The site considered here, on a DUF2293 domain-containing protein from Hyphomicrobiales, posed a mixed chemical problem. Its helices and loops were crowded with aspartate and glutamate, which are costly to strip of water, yet among them lay a tyrosine, a phenylalanine, a histidine and a leucine. A small helical binder had to contend with both kinds of surface at once.

Target sequence, possibly one domain of the full protein: MKRASTARRRAVDKALTLLLPWVPFADAEAIRAHVDDRKLRTLPPAIAVWLATISHVRHVHTQYDALLDEGYERDAARHFVVDEINAVLTRWRATRLLDPEVDDIGDDA

Starting minibinder: SAREEIERLERENRRKLEKARKLFEKRAARAAEREARGEELPFFQSSEGIRFAHEEYREMRNRKLARQIARVLQ

The two are predicted to dock like this:
């Protein structure tokens, strides 16, 4: 199984620490695993960490999947959970928050 | 043509807003029933928070439509 280079792993760890100083260990592990995903591991580490963070929080810590099950389209469901995502990021002391006008991060991340 | 593309964008925006409105009404009503029974809800699950988020969604969609139309007319 191919793995990220040592230099990339260190850059990911640094980016994660800078982005999410108070992230719980289990959430950090899930985000690291997602950064190694085929689509994200080709991106610069800081970008990959950001996308993996938003994807993780959206699916694990919000009602996003429940809203999709109720019939909301993806863009509506993503919008309705932005404030929940930012509440989680704030609890983790994140250095960046999701701005729905700039960061229209789709499900593929 | 440019006119046909603008009409398509406007129809899609109306469709998204109407679908979201129907689902918002159901979600807000359920939150309001829980609040009426004395349950305290996190802001983003409360009827107030749901209404706020829906209004923000409407505004975002309309700004997006305006940008899309501007790009077509360039």
């Amino acid at each position: 199984m191919k793995r990220a280079s040592t230099a990339r792993r260190r850059a990911v760890d640094k980016a994660l620490t800078l982005l999410l100083p108070w992230v719980p260990f289990a959430d950090a592990e899930a985000i690291r695993a997602h950064v190694d995903d085929r689509k994200l591991r080709t991106l610069p580490p800081a970008i990959a960490v950001w996308l993996a963070t938003i994807s993780h929080v959206r699916h694990v810590h919000t009602q996003y999947d429940a809203l999709l099950d109720e019939g909301y389209e993806r863009d509506a469901a993503r919008h309705f959970v932005v404030d929940e995502i930012n509440a989680v990021l704030t609890r983790w002391r994140a250095t960046r928050l999701l701005d729905p006008e700039v960061d229209d991060i789709g499900d593929d991340a | 043509s440019a006119r046909e593309e603008i009409e398509r964008l406007e129809r899609e925006n109306r469709r998204k807003l109407e679908k979201a409105r129907k689902l918002f009404e159901k979600r807000a009503a359920r939150a309001a029933e829980r609040e009426a029974r004395g349950e305290e809800l996190p802001f983003f699950q409360s009827s107030e928070g749901i209404r706020f988020a829906h209004e923000e969604y409407r505004e975002m969609r309309n700004r997006k439509l305006a940008r899309q139309i501007a790009r077509v007319l360039q």

Every structure and every statement about binding below came from computation, with no experimental measurement behind it. Each mutant was built on the running best, initially the starting design, and compared with it.

## Mutant 1: Lys19 and Tyr57

Glutamine in place of Lys19 in the binder's first helix, together with tryptophan in place of Tyr57 in its second, was predicted to impair binding. One substitution removed a positive charge, and the other exchanged a phenol for a larger indole. Neither this mutant nor the starting design could be placed reliably on the target, so the loss could not be traced to a contact or to either substitution alone.

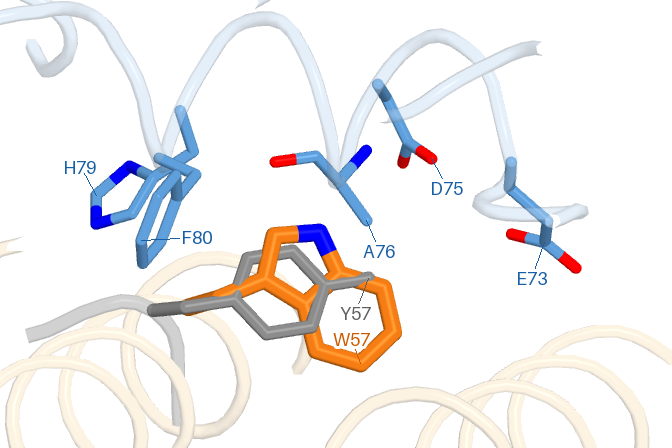
Tryptophan (orange) in place of the binder's Tyr57 (gray), with target residues Glu73, Asp75, Ala76, His79 and Phe80 in blue. The close-ups each come from a single predicted structure, whose polar contacts are dashed; only those that persist from model to model count as bonds in the text.

## Mutant 2: Leu23

Tyrosine in place of Leu23, in the binder's first helix, was predicted to impair binding. A larger, more rigid side chain may have fitted less well than leucine, but the binder's placement remained too uncertain to show this.

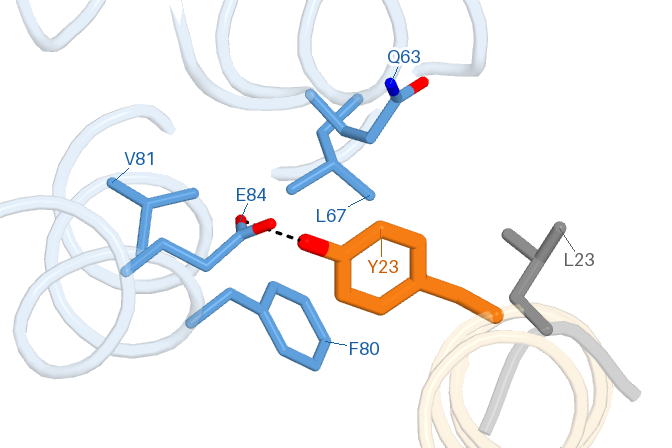
Tyrosine in place of Leu23, with the earlier binder overlaid on the new pose and target residues Gln63, Leu67, Phe80, Val81 and Glu84 drawn.

## Mutant 3: Met60

With leucine in place of Met60 in the second helix, predicted binding was about the same. Both side chains are nonpolar and similar in size, which could explain the tolerance. No dependable pose emerged, and methionine stayed.

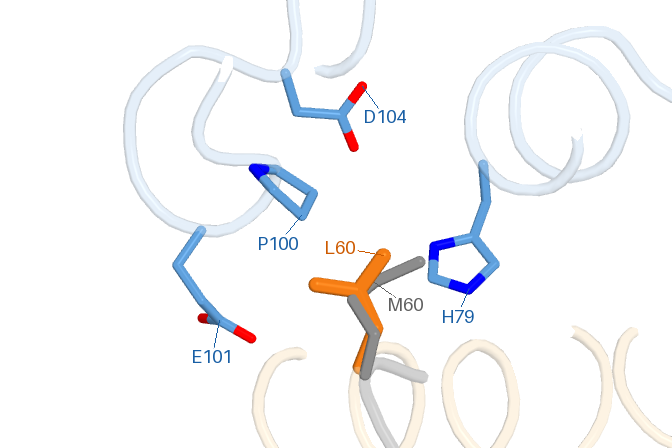
Leucine in place of Met60, shown with the target's His79, Pro100, Glu101 and Asp104.

## Mutant 4: Phe44

Lysine in place of Phe44, in the binder's loop, left predicted binding essentially unchanged. Trading an aromatic ring for a flexible cation is a drastic step, so the ring probably contributed little in this poorly defined complex. The substitution was not kept.

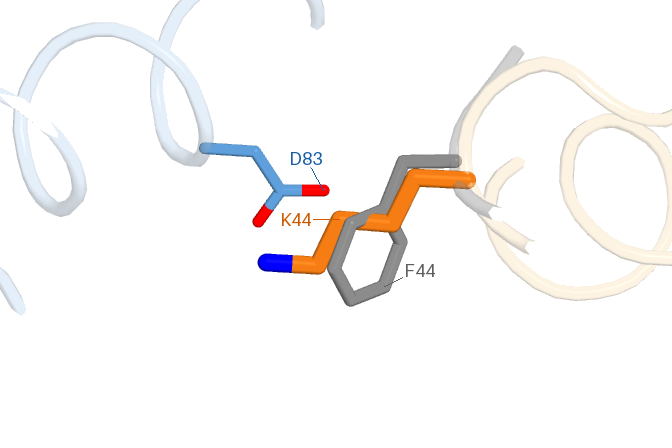
Lysine in place of Phe44, with the earlier binder superimposed on the new pose and the target's Asp83 drawn.

## Mutant 5: Lys16

Histidine in place of Lys16, in the first helix, was predicted to impair binding. Histidine is shorter than lysine and mostly uncharged at neutral pH. Weaker attraction to an acidic target was a plausible cause, though there were no trustworthy contacts to confirm it.

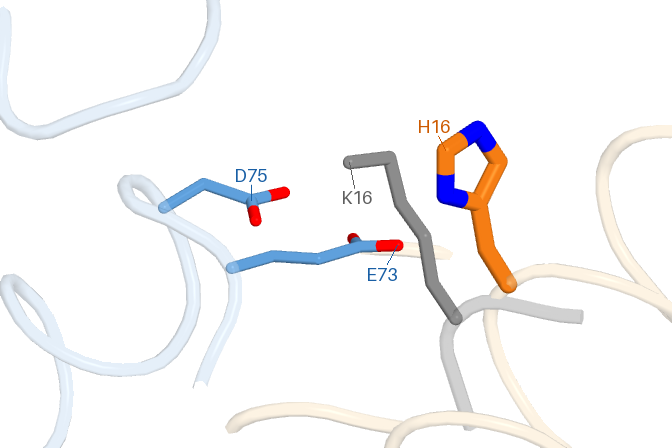
Histidine in place of Lys16, shown with the target's Glu73 and Asp75.

## Mutant 6: Arg63

Putting threonine in place of Arg63 in the second helix made no appreciable difference to predicted binding, and arginine was retained. The pose was still unresolved, but the contrast with Lys16 suggested that the binder's positive charges were not equally important.

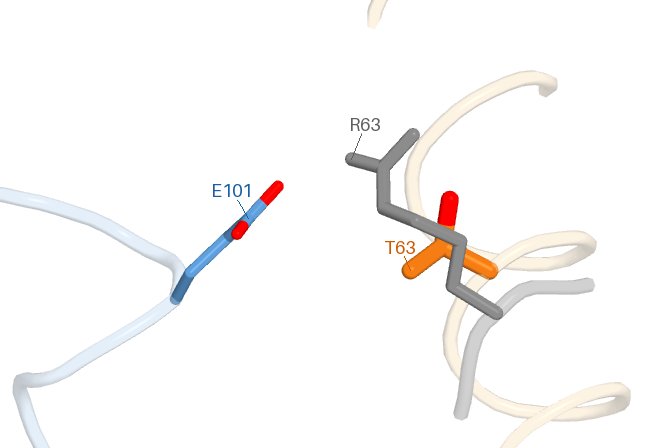
Threonine in place of Arg63, shown with the target's Glu101.

## Mutant 7: Leu23

Phenylalanine in place of Leu23 was predicted to impair binding, again without a reliable pose. Since phenylalanine lacks tyrosine's hydroxyl, the aromatic ring they share became the likelier reason that both fared poorly at this first-helix position.

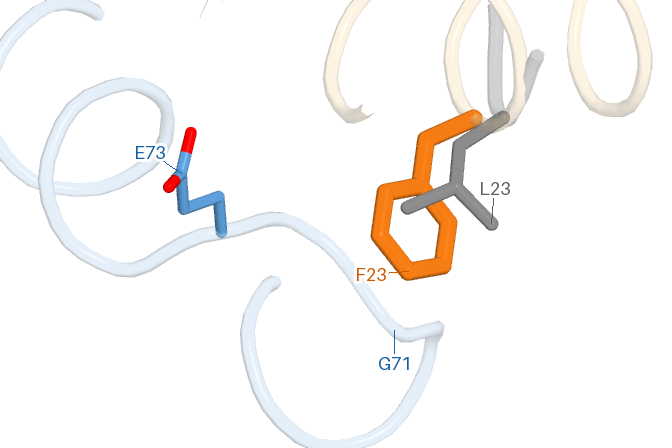
Phenylalanine in place of Leu23, with the earlier binder overlaid on the new pose and the target's Gly71 and Glu73 drawn.

## Mutant 8: Arg27 and Glu56

This mutant carried phenylalanine in place of Arg27 in the first helix and leucine in place of Glu56 in the second, and it was predicted to impair binding. Both substitutions turned a charged side chain into a hydrophobic one. Their effects could not be separated, and the uncertain geometry offered no explanation.

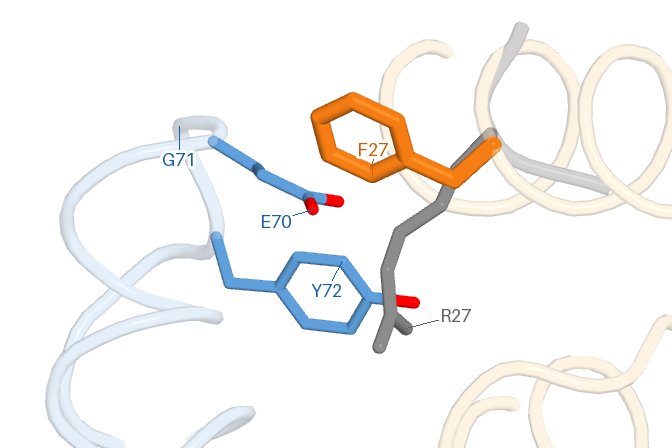
Phenylalanine in place of Arg27, with the earlier binder superimposed on the new pose and the target's Glu70, Gly71 and Tyr72 drawn.

## Mutant 9: Tyr57

On its own, histidine in place of Tyr57 was predicted to impair binding. The smaller ring may have lacked the reach or packing surface of tyrosine at this second-helix position. That inference rested on chemistry alone, since the binder had no settled orientation.

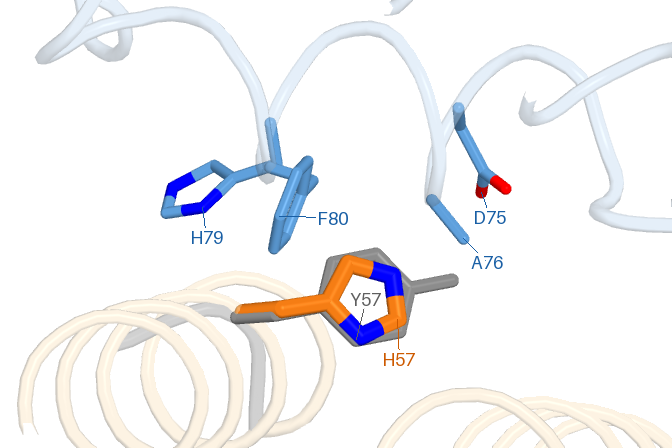
Histidine in place of Tyr57, shown with the target's Asp75, Ala76, His79 and Phe80.

## Mutant 10: Arg30

Predicted binding held roughly steady with histidine in place of Arg30, in the first helix. Contacts could not be assigned, but a long cationic side chain appeared dispensable here. The running best did not change.

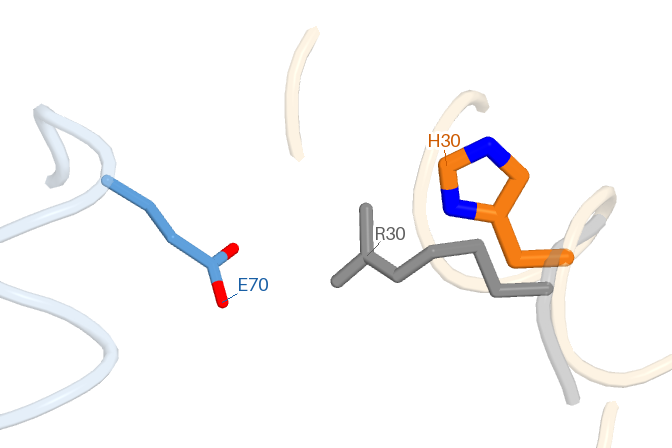
Histidine in place of Arg30, shown with the target's Glu70.

## Mutant 11: Leu23

Proline in place of Leu23 was predicted to impair binding. Proline cannot donate a backbone hydrogen bond and may have distorted the first helix, although no firm pose was available to check. Along with the aromatic variants, it suggested that this position suited an aliphatic, helix-friendly residue.

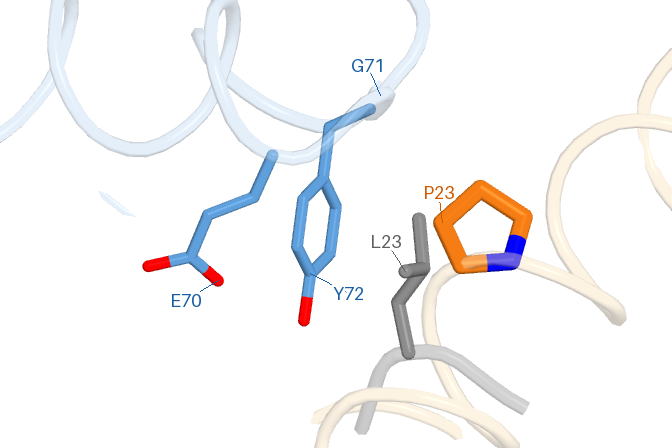
Proline in place of Leu23, shown with the target's Glu70, Gly71 and Tyr72.

## Mutant 12: Phe24

Alanine in place of Phe24, in the first helix, was predicted to improve binding greatly. The binder now took up a well-defined pose, in which the backbone of Ala24 formed a hydrogen bond with the target's Tyr72.

A backbone bond does not require alanine's methyl group, so the benefit probably came from making room. The phenylalanine ring may have kept the helix from approaching the target closely, and alanine also favors helical structure. This mutant became the running best.

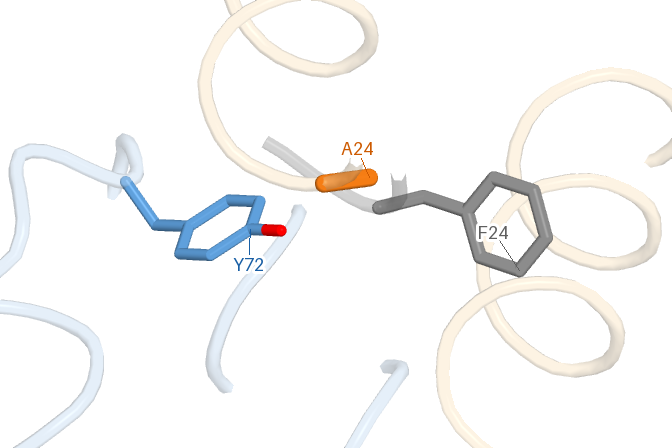
Alanine in place of Phe24, shown with the target's Tyr72.

## Mutant 13: Lys19

Arginine in place of Lys19, in the first helix, was predicted to leave binding much as it was. Lysine already lay against the target's Glu73 and formed a salt bridge with it. Arginine did the same and added a hydrogen bond to the backbone of the target's Gly71.

Elsewhere, the binder's Tyr57 gained a backbone hydrogen bond to the target's His79, while the binder's Glu12 came close to the similarly charged Glu73. That repulsion may have offset the new bonds. Lysine was retained.

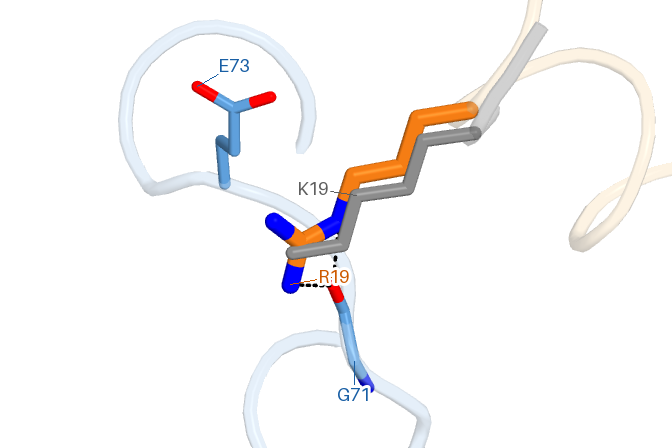
Arginine in place of Lys19, shown with the target's Gly71 and Glu73.

## Mutant 14: Arg30 and His54

Together, alanine in place of Arg30 in the first helix and leucine in place of His54 in the second were predicted to improve binding. His54 had only grazed the target's Phe80, whereas leucine packed against it, a good match of nonpolar surfaces. Ala30 made no lasting contact, but the salt bridge that Arg30 had formed with the target's Glu70 passed to the binder's Arg27, which gave up its hydrogen bond to the target's Tyr72. The binder's Lys16 and Ala24 also settled against the target's Asp75 and Phe80, respectively.

Better coverage of Phe80 was a plausible source of the gain, but neither substitution was tested alone. Both were carried into the new running best.

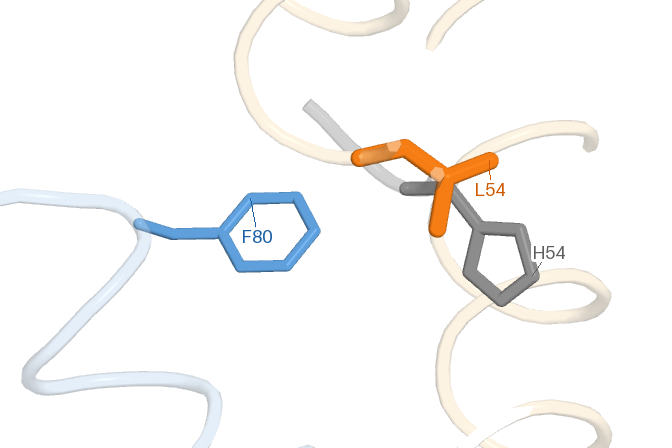
Leucine in place of His54, shown with the target's Phe80.

## Mutant 15: Leu54 and Arg67

Lysine in place of Leu54 and alanine in place of Arg67, both in the second helix, were predicted to impair binding severely. Lysine made only glancing contact with the target's Phe80, where leucine had packed, and alanine lost Arg67's salt bridge to the target's Glu101. In the first helix, Lys16 no longer rested on the target's Asp75, and Arg27 lost its bridge to the target's Glu70.

Poorer nonpolar packing and lost charge pairing could each have contributed, in unknown proportions. Both substitutions were discarded.

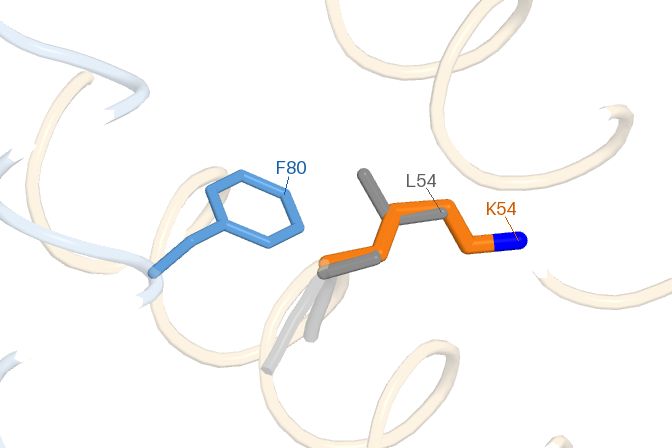
Lysine in place of Leu54, shown with the target's Phe80.

## Mutant 16: Ala53

Lysine in place of Ala53, in the second helix, was predicted to improve binding. Alanine had packed only against the target's Phe80. Lysine lay along the target's His79, Phe80 and Asp83 and formed a salt bridge with Asp83. Its backbone hydrogen-bonded to His79, and its side chain to the backbone of that same residue. It seemed to suit this boundary because it offered both a hydrocarbon stem for the rings and a charged tip for the carboxylate.

The binder's Arg27 and the backbone of its Leu23 also gained hydrogen bonds to the target's Tyr72, while its Phe44, Gln45 and Tyr57 lost packing against the target's Glu84, Gln63 and Phe80, respectively. This mutant became the running best.

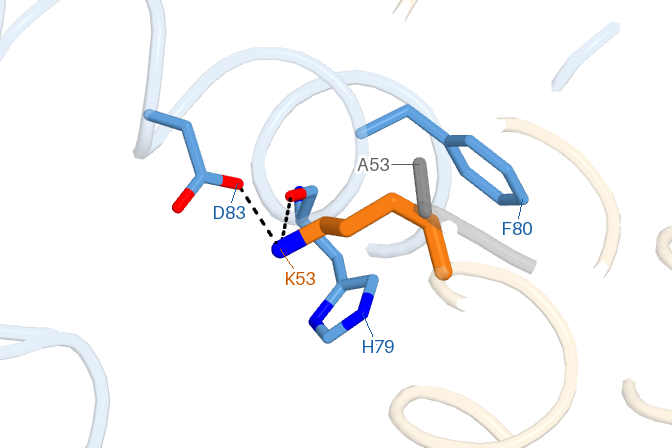
Lysine in place of Ala53, shown with the target's His79, Phe80 and Asp83.

## What the predictions favored

The best design overall was mutant 16, with alanine in place of both Phe24 and Arg30, lysine in place of Ala53 and leucine in place of His54. Its interface was modelled with confidence, and it was predicted to bind far better than the starting design.

Final sequence: SAREEIERLERENRRKLEKARKLAEKRAAAAAEREARGEELPFFQSSEGIRFKLEEYREMRNRKLARQIARVLQ

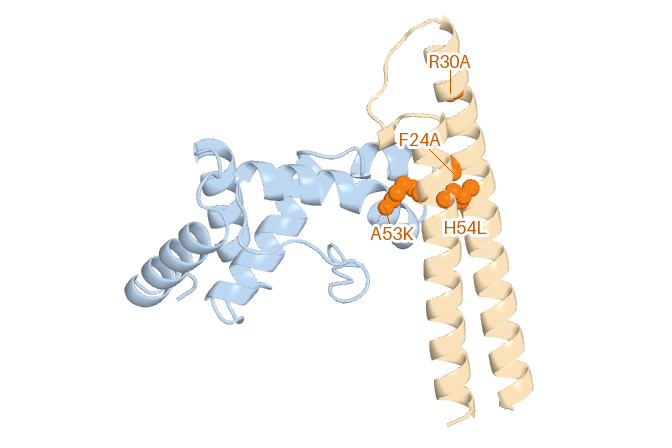
The whole final complex, with the target in pale blue, the binder in pale orange and the side chains that differ from the start as orange spheres.

Around the target's Tyr72 and Phe80, the predictions favored compact nonpolar binder residues: leucine at 23, a side chain as small as alanine at 24, and leucine at 54. The binder's Arg27 covered the target's Leu67, Glu70 and Tyr72, while its Tyr57 lay across the target's Asp75, Ala76 and His79 and hydrogen-bonded to Asp75.

At the acidic rim, they favored long, positively charged side chains. The binder's Arg15, Lys16 and Lys19 paired with the target's Glu73, its Lys16 and Arg61 with Asp75, and its Lys53 with Asp83. The binder's Arg63 also reached the target's Glu101, and its Phe44 touched Asp83, although both had tolerated replacement in the starting design.

The predictions argued against a bulky ring at binder position 24, aromatic residues or proline at 23, and histidine at 16 or 57. Lysine at 54 was suspect too, though tested only in a pair. Acidic binder residues near target carboxylates, such as Glu56 beside the target's Asp83, remained a possible but unproven liability. Overall, the favored binder kept its nonpolar side chains compact over the target's aromatic rings and placed its positive charges within reach of the surrounding acids.